Interviewer: Which surface of the target does the binder cover?

Designer: The target is ubiquitin-conjugating enzyme 15 from flowering plants, and the binder covers part of a helix near its N-terminus and two neighbouring loops. All structures and binding outcomes here are computed, not measured.

Interviewer: The target sequence is: MTSSSAPSRKALSKIACNRLQKELSEWQLNPPTGFRHKVTDNLQKWTIDVTGAPGTLYANETYQLQVEFPEHYPMEAPQVVFVSPAPSHPHIYSNGHICLDILYDSWSPAMTVNSVCISILSMLSSSPAKQRPADNDRYVKNCKNGRSPKETRWWFHDDKV

The starting binder, a 63-residue miniprotein with three helices, is: MSLKETMKKFFKRKIGEGVLEMTAEEFFRKEFGGFADDYPKEFVDLFKKEFRKFKKELRKALQ

Structure prediction before any mutation:
Amino acid sequence: MTSSSAPSRKALSKIACNRLQKELSEWQLNPPTGFRHKVTDNLQKWTIDVTGAPGTLYANETYQLQVEFPEHYPMEAPQVVFVSPAPSHPHIYSNGHICLDILYDSWSPAMTVNSVCISILSMLSSSPAKQRPADNDRYVKNCKNGRSPKETRWWFHDDKV
Amino acid sequence: MSLKETMKKFFKRKIGEGVLEMTAEEFFRKEFGGFADDYPKEFVDLFKKEFRKFKKELRKALQ
């Protein structure tokens, strides 16, 4: 599903390209455990396989993340979503959107795709149950009406980061 | 969106983190961490200039 209002078609700035080439080189030398990056010639879009950690509800399950970078990365967070089917988790919507504050208001240019991936796996690993967020159907319905992850404020009073 | 507009949006997200009490140099180092030394001088100079401008506008808005 593509956003109707702001497609990520703007070319990466030179700053973003240099940063992402450094991140890619470091990933290839020291890939984080549980992740595999599918190599492509498109630096602006990463596809990453995630394997659930042993001893968790997601053990032996593999999911796919799609990461898209804005023109002025790392000043703005990457867009990170699960490709369907997304894991069932209280902070992951059925359309793949991830309710994790570092992808939005808490993003820092010091963060990397590696550190984001590790945070997502930590979130998966800490879940007590395989279930969707309480507002899943409402949220997904609103997204079909054109809302995007960056425009949606996820204020759950019982959400855990 | 231009780089300057991107920087302004970024600064707005950080208002609650005590930005008025930081120098531009302190803020840049805090936000970029271990990557702070990886940027060309032109970018760093622009970032600091725009941050100082943002602080001046914020102080005026709080009057």
């Amino acid at each position: 599903m593509t956003s109707s209002s702001a497609p990520s078609r703007k070319a990466l700035s030179k700053i973003a390209c240099n940063r992402l080439q450094k991140e890619l080189s470091e990933w290839q030398l020291n890939p984080p455990t549980g992740f595999r990056h599918k190599v492509t010639d498109n630096l602006q879009k990463w596809t990453i396989d995630v394997t659930g950690a042993p001893g968790t509800l997601y053990a032996n399950e593999t999911y796919q993340l799609q990461v898209e970078f804005p023109e002025h990365y790392p000043m703005e967070a990457p867009q990170v979503v699960f490709v369907s089917p997304a894991p069932s988790h209280p902070h992951i919507y059925s359309n793949g959107h991830i309710c994790l504050d570092i992808l939005y208001d808490s993003w820092s240019p010091a963060m990397t795709v590696n550190s984001v991936c590790i945070s997502i796996l930590s979130m998966l690993s800490s879940s007590p149950a395989k279930q969707r967020p309480a507002d899943n159907d409402r949220y997904v319905k609103n997204c079909k009406n054109g809302r995007s992850p960056k425009e949606t404020r996820w204020w759950f009073h019982d959400d855990k980061v | 969106m231009s780089l300057k507009e991107t920087m302004k949006k970024f600064f707005k997200r950080k208002i609650g983190e005590g930005v008025l009490e930081m120098t531009a140099e302190e803020f840049f180092r805090k936000e970029f961490g271990g990557f702070a030394d990886d940027y060309p001088k032109e970018f760093v100079d622009l970032f600091k200039k725009e941050f100082r401008k943002f602080k001046k506008e914020l102080r005026k808005a709080l009057q």

Each variant edits the baseline, the best design so far. What does F32K/P40E do?

Designer: The model rates it less likely to bind. In helix 2, F32 rests against the target's M75 and P109, whereas lysine only grazes A110. In the following loop, position 40 trades contact with the target's I15 for a salt bridge to the target's K14. The new charges probably fail to repay the lost nonpolar contact.

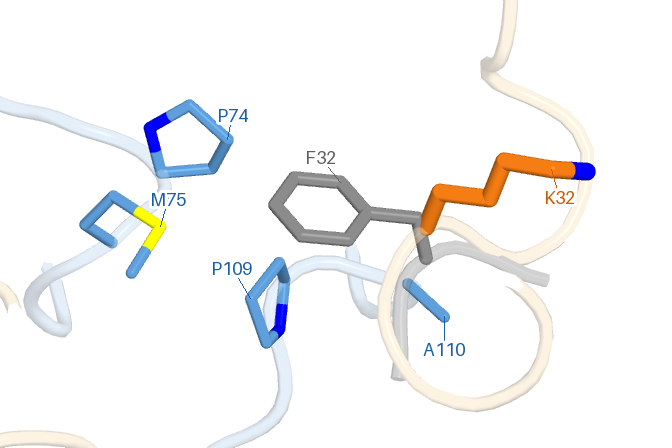
F32K near the target's P74, M75, P109 and A110, with the old side chain gray, the new one orange and target residues blue. Dashes in these pictures mark polar contacts in a single prediction; some don't hold up in repeat predictions, and the text doesn't count them.

Interviewer: What about D38K, in that same binder loop?

Designer: Binding becomes less likely in the prediction. D38 forms a salt bridge with the target's K22. Lysine still touches K22, but puts positive beside positive, a plausible cause of the decline.

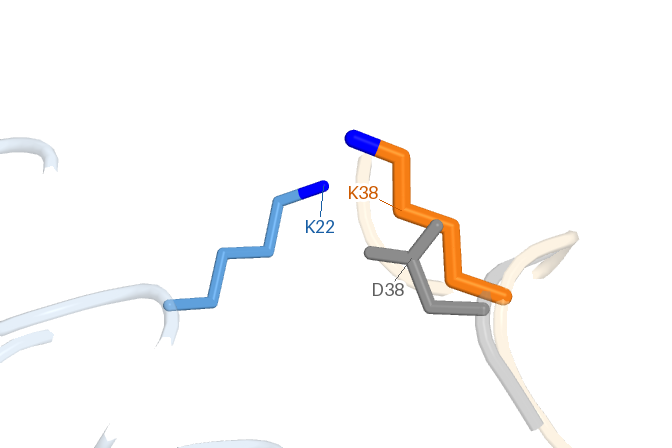
D38K beside the target's K22.

Interviewer: And L3N/F10V, in helix 1?

Designer: By the model, it is far less likely to bind. Asparagine hydrogen-bonds to the target's H72, where leucine offered a nonpolar surface. Valine still reaches the target's M75 and P109, but may cover them less fully than a ring. The binder's K14 also loses its hydrogen bond to the backbone of the target's W107.

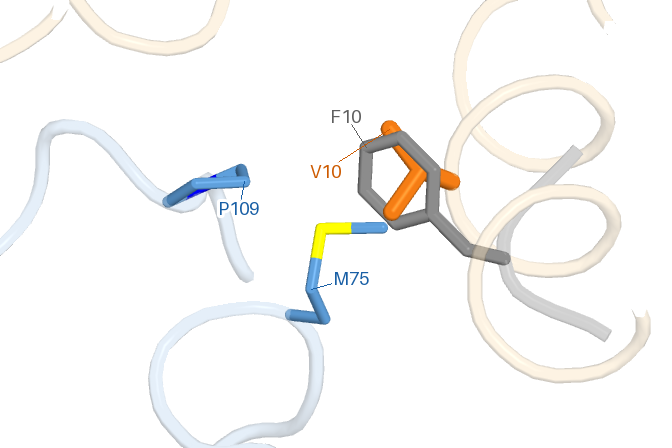
F10V with the target's M75 and P109.

Interviewer: How does K14Q/Y39R fare?

Designer: The predicted chance of binding falls. Glutamine in helix 1 loses that bond to W107 and finds no lasting partner. In the loop, Y39 touches the target's I15 and hydrogen-bonds to R19. Arginine contacts both, but brings a like charge close to R19. Either edit could be responsible.

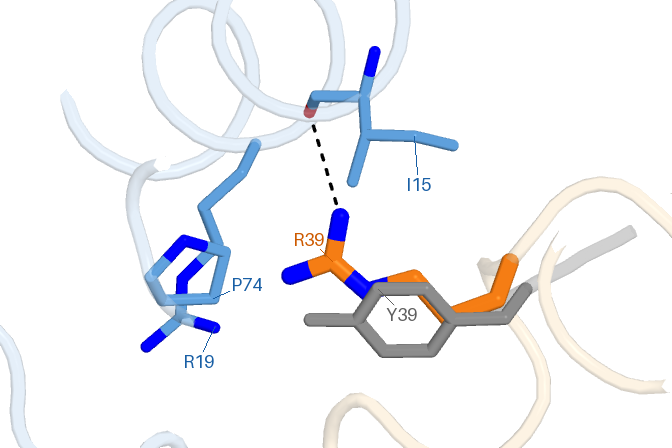
Y39R among the target's I15, R19 and P74.

Interviewer: What happens with F32T/Y39E?

Designer: It is about as likely to bind, by the model, so the baseline stays. Threonine only brushes the target's P109 and A110, giving up the ring's packing, while glutamate forms a salt bridge with the target's R19. A gain may offset a loss, or both edits may matter little.

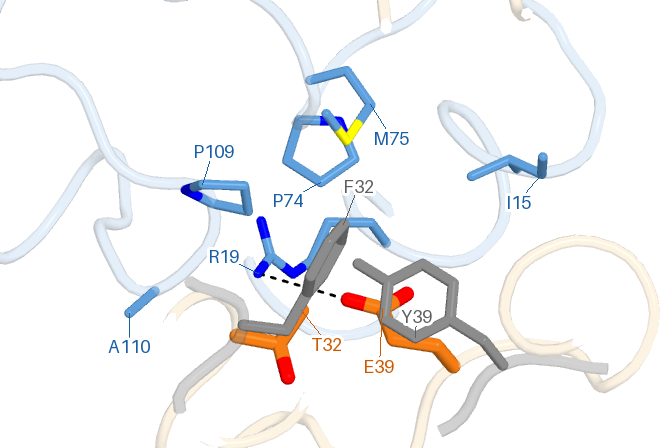
F32T and Y39E with the target's I15, R19, P74, M75, P109 and A110.

Interviewer: And K9L/R13F, both in helix 1?

Designer: The predicted likelihood of binding is essentially unchanged, and the edits are not kept. Leucine drops the salt bridge to the target's E76. Phenylalanine gives up a hydrogen bond to the backbone of the target's M75 and leans against D105 instead. Those two polar links appear replaceable.

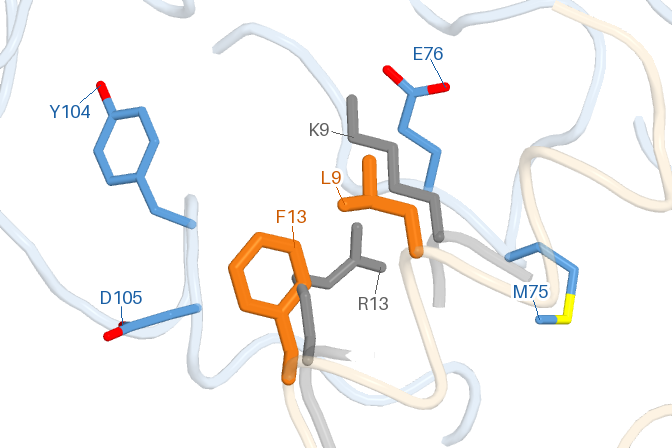
R13F and K9L near the target's M75, E76, Y104 and D105.

Interviewer: What comes of L3P/K14R?

Designer: The model finds it much less likely to bind. Proline still touches the target's H72 and arginine keeps the bond to W107, so those contacts explain little. Proline may disturb the start of helix 1, and the binder's R13 now lies near the target's R153, a possible repulsion.

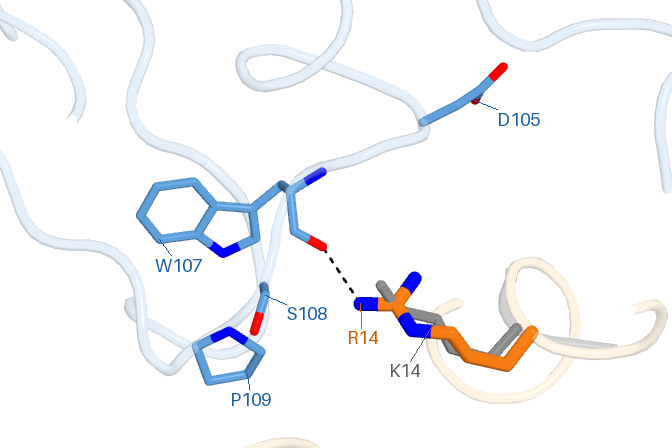
K14R with the target's D105, W107, S108 and P109.

Interviewer: How about T6N/F10I?

Designer: Its modelled chance of binding drops sharply. Position 6 shifts from the target's H72 and E76 to M75, while isoleucine still meets M75 and P109. The binder's M1, K9 and K14 all lose polar links. Isoleucine, like valine, branches near the backbone and may seat helix 1 less well than phenylalanine, though neither is tried alone.

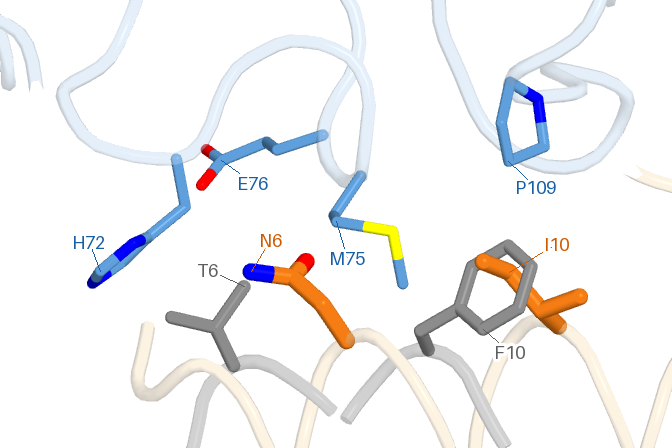
T6N and F10I with the target's H72, M75, E76 and P109.

Interviewer: What does P40F/F47R give?

Designer: A design far less likely to bind, according to the model. F40 extends from the target's I15 to N18 and R19, but the neighbouring Y39 loses its hold on I15 and R19. In helix 3, arginine abandons F47's contact with the target's M75. A crowded loop or a charge in a formerly nonpolar spot could each be costly.

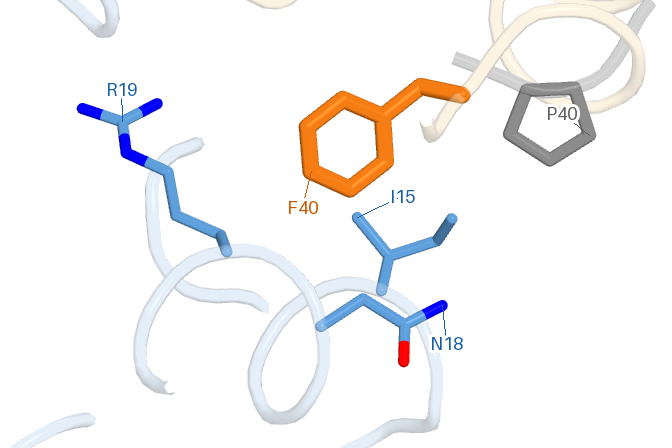
P40F beside the target's I15, N18 and R19.

Interviewer: And T6K/E31Y?

Designer: Predicted binding is much less likely. K6 gains a salt bridge to the target's E76, but the binder's K9 loses its own, and M1 loses its bond to the target's H72. In helix 2, tyrosine retains the backbone hydrogen bonds to the target's S108 and A110. Added bulk may be the problem, but the contacts do not settle it.

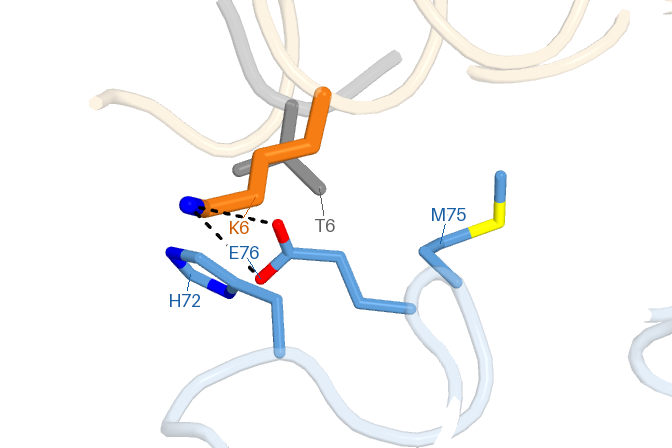
T6K with the target's H72, M75 and E76.

Interviewer: What about S2T/F35L?

Designer: This one is more likely to bind, by the model, and becomes the baseline. Serine and threonine at position 2 both just skim the target's H72. In the loop, F35 touches the target's R19, K22, A110 and T112, while leucine keeps only R19 and A110. Leucine may fit more comfortably, although the contacts show no obvious gain and T2 could contribute.

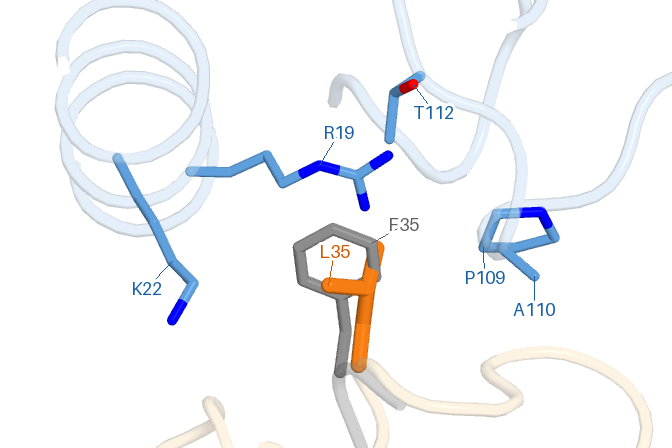
F35L with the target's R19, K22, P109, A110 and T112.

Interviewer: How does K14Q/E31W compare?

Designer: The model makes it far less likely to bind. Glutamine again loses the bond to the target's W107. Tryptophan lies against the target's S108, but position 31's backbone bonds to S108 and A110 disappear. Losing these links to one target loop from two binder helices probably loosens the fit.

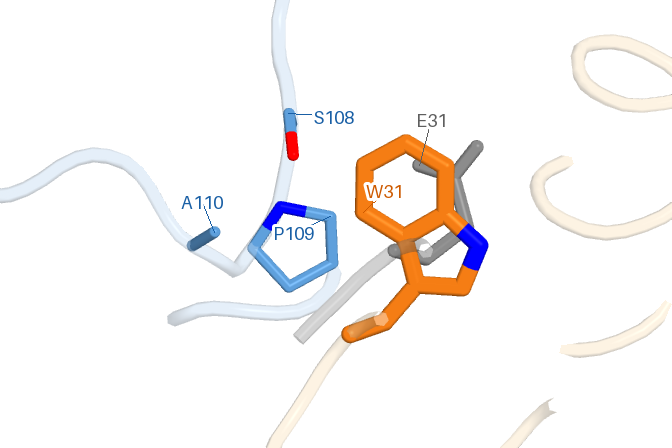
E31W beside the target's S108, P109 and A110.

Interviewer: And E31H alone?

Designer: Binding is predicted to be more likely, and H31 joins the baseline. Histidine preserves both backbone bonds and adds a side-chain hydrogen bond to the target's S108. The binder's K14 also gains a bond to the backbone of the target's D105, and T6 reaches M75. A compact polar ring seems to suit this site.

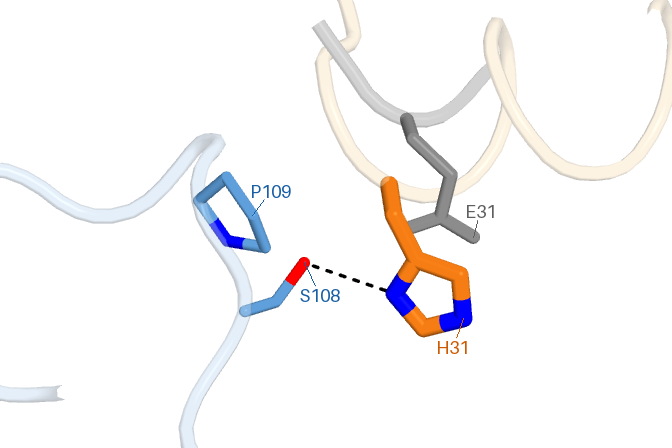
E31H with the target's S108 and P109.

Interviewer: What follows from K9A/F43D?

Designer: It is much less likely to bind, and the model cannot place the binder with confidence. In the baseline, K9 pairs with the target's E76, and F43 in helix 3 touches I15 and M75. Since an earlier variant tolerates losing K9, I suspect the aspartate, a charge set against nonpolar residues.

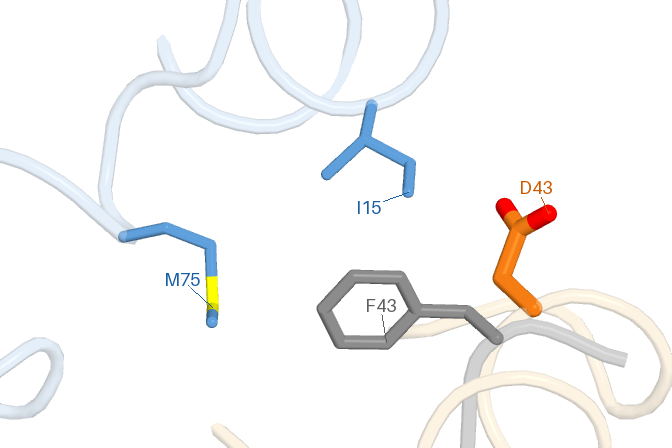
F43D with the target's I15 and M75.

Interviewer: And L3H/F43Y?

Designer: That pair is less likely to bind in the model. Histidine touches the target's I15 and H72, bonding to H72 through its side chain where L3 used its backbone. Tyrosine keeps I15 but loses M75. Both edits add polarity, which this patch may accommodate poorly.

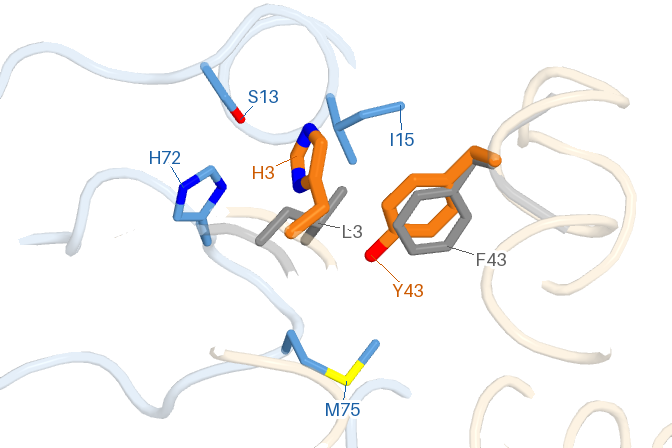
L3H and F43Y with the target's S13, I15, H72 and M75.

Interviewer: What is the result of T6A/D38F?

Designer: The predicted chance of binding rises, and both edits are carried forward. Alanine touches only the target's H72, while the binder's M1 and M7 pick up E76 and M75, threonine's other partners. F38 exchanges the salt bridge for contact with the target's N18, R19 and K22. Arginine and lysine have long hydrocarbon stems that can support a ring, though the credit cannot be divided between the edits.

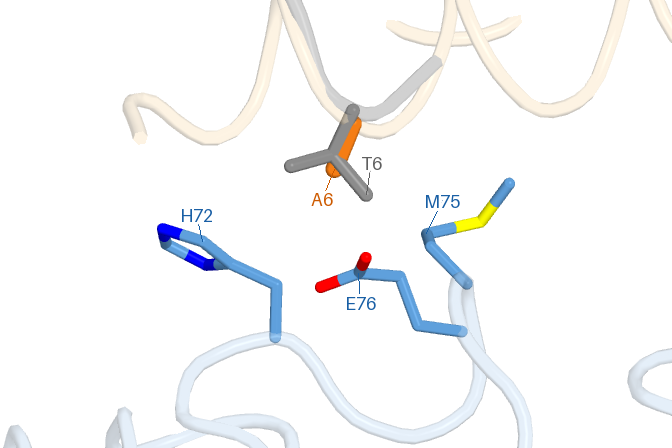
T6A with the target's H72, M75 and E76.

Interviewer: How about F32H/F38L?

Designer: By the model, binding becomes far less likely. Histidine still meets the target's P109, with a more polar ring. Leucine retains the target's R19 and K22 but misses N18, and the binder's L35 loses K22 too. Thinner nonpolar coverage may explain the fall.

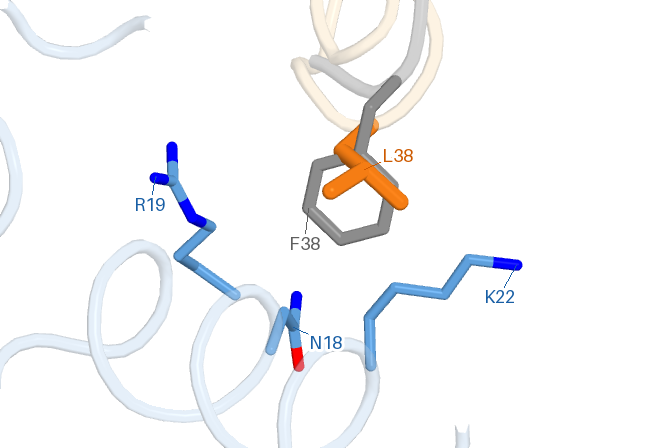
F38L with the target's N18, R19 and K22.

Interviewer: And M1T/H31W?

Designer: The model judges it much less likely to bind. Threonine keeps the backbone bond to the target's H72 but loses contact with E76. Tryptophan retains both backbone bonds, yet lacks histidine's side-chain bond to the target's S108. Every variant with a large aromatic at 31 fares badly, though always alongside another edit.

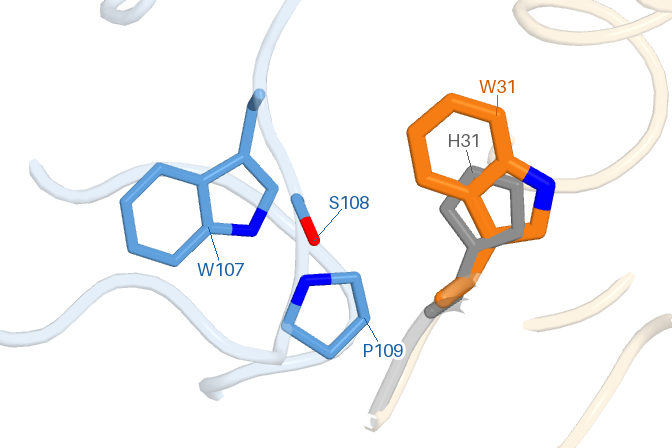
H31W beside the target's W107, S108 and P109.

Interviewer: Which design is best overall?

Designer: The one carrying S2T/T6A/E31H/F35L/D38F. It is predicted to be far more likely to bind than the start, with a confidently modelled interface.

Its sequence is: MTLKEAMKKFFKRKIGEGVLEMTAEEFFRKHFGGLADFYPKEFVDLFKKEFRKFKKELRKALQ

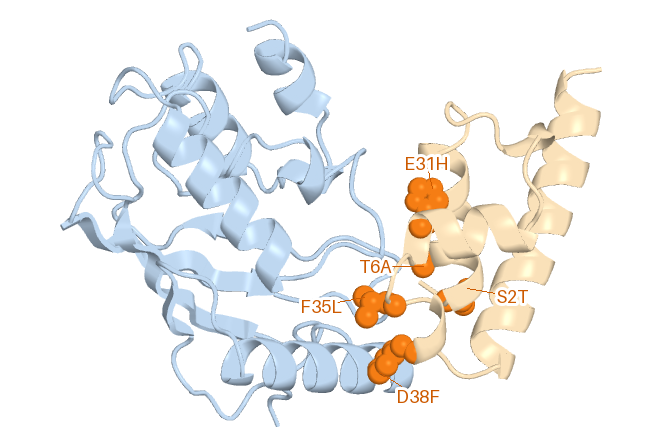
The final complex, with the target pale blue, the binder pale orange and side chains that differ from the start as orange spheres.

Interviewer: So what does this target want from a binder?

Designer: The predictions favor nonpolar cover over the target's I15, M75 and P109, supplied by the binder's F10, F32, F43 and F47, with M7, Y39 and P40 alongside. At the target's H72, they favor leucine at binder position 3 and a small residue at 6. Along the target's N18, R19 and K22, they favor the binder's L35 and F38. The target loop from D105 to A110 offers hydrogen bonds, met by the binder's K14 and H31. Most of these preferences come from paired edits, and only H31 is isolated as a gain.

The predictions disfavor positive charge at binder positions 38 and 39, charge at 43 and 47, smaller branched residues at 10, and tyrosine or tryptophan at 31. Extra salt bridges are no reliable gain, so close nonpolar fit and well-placed hydrogen bonds appear to come first.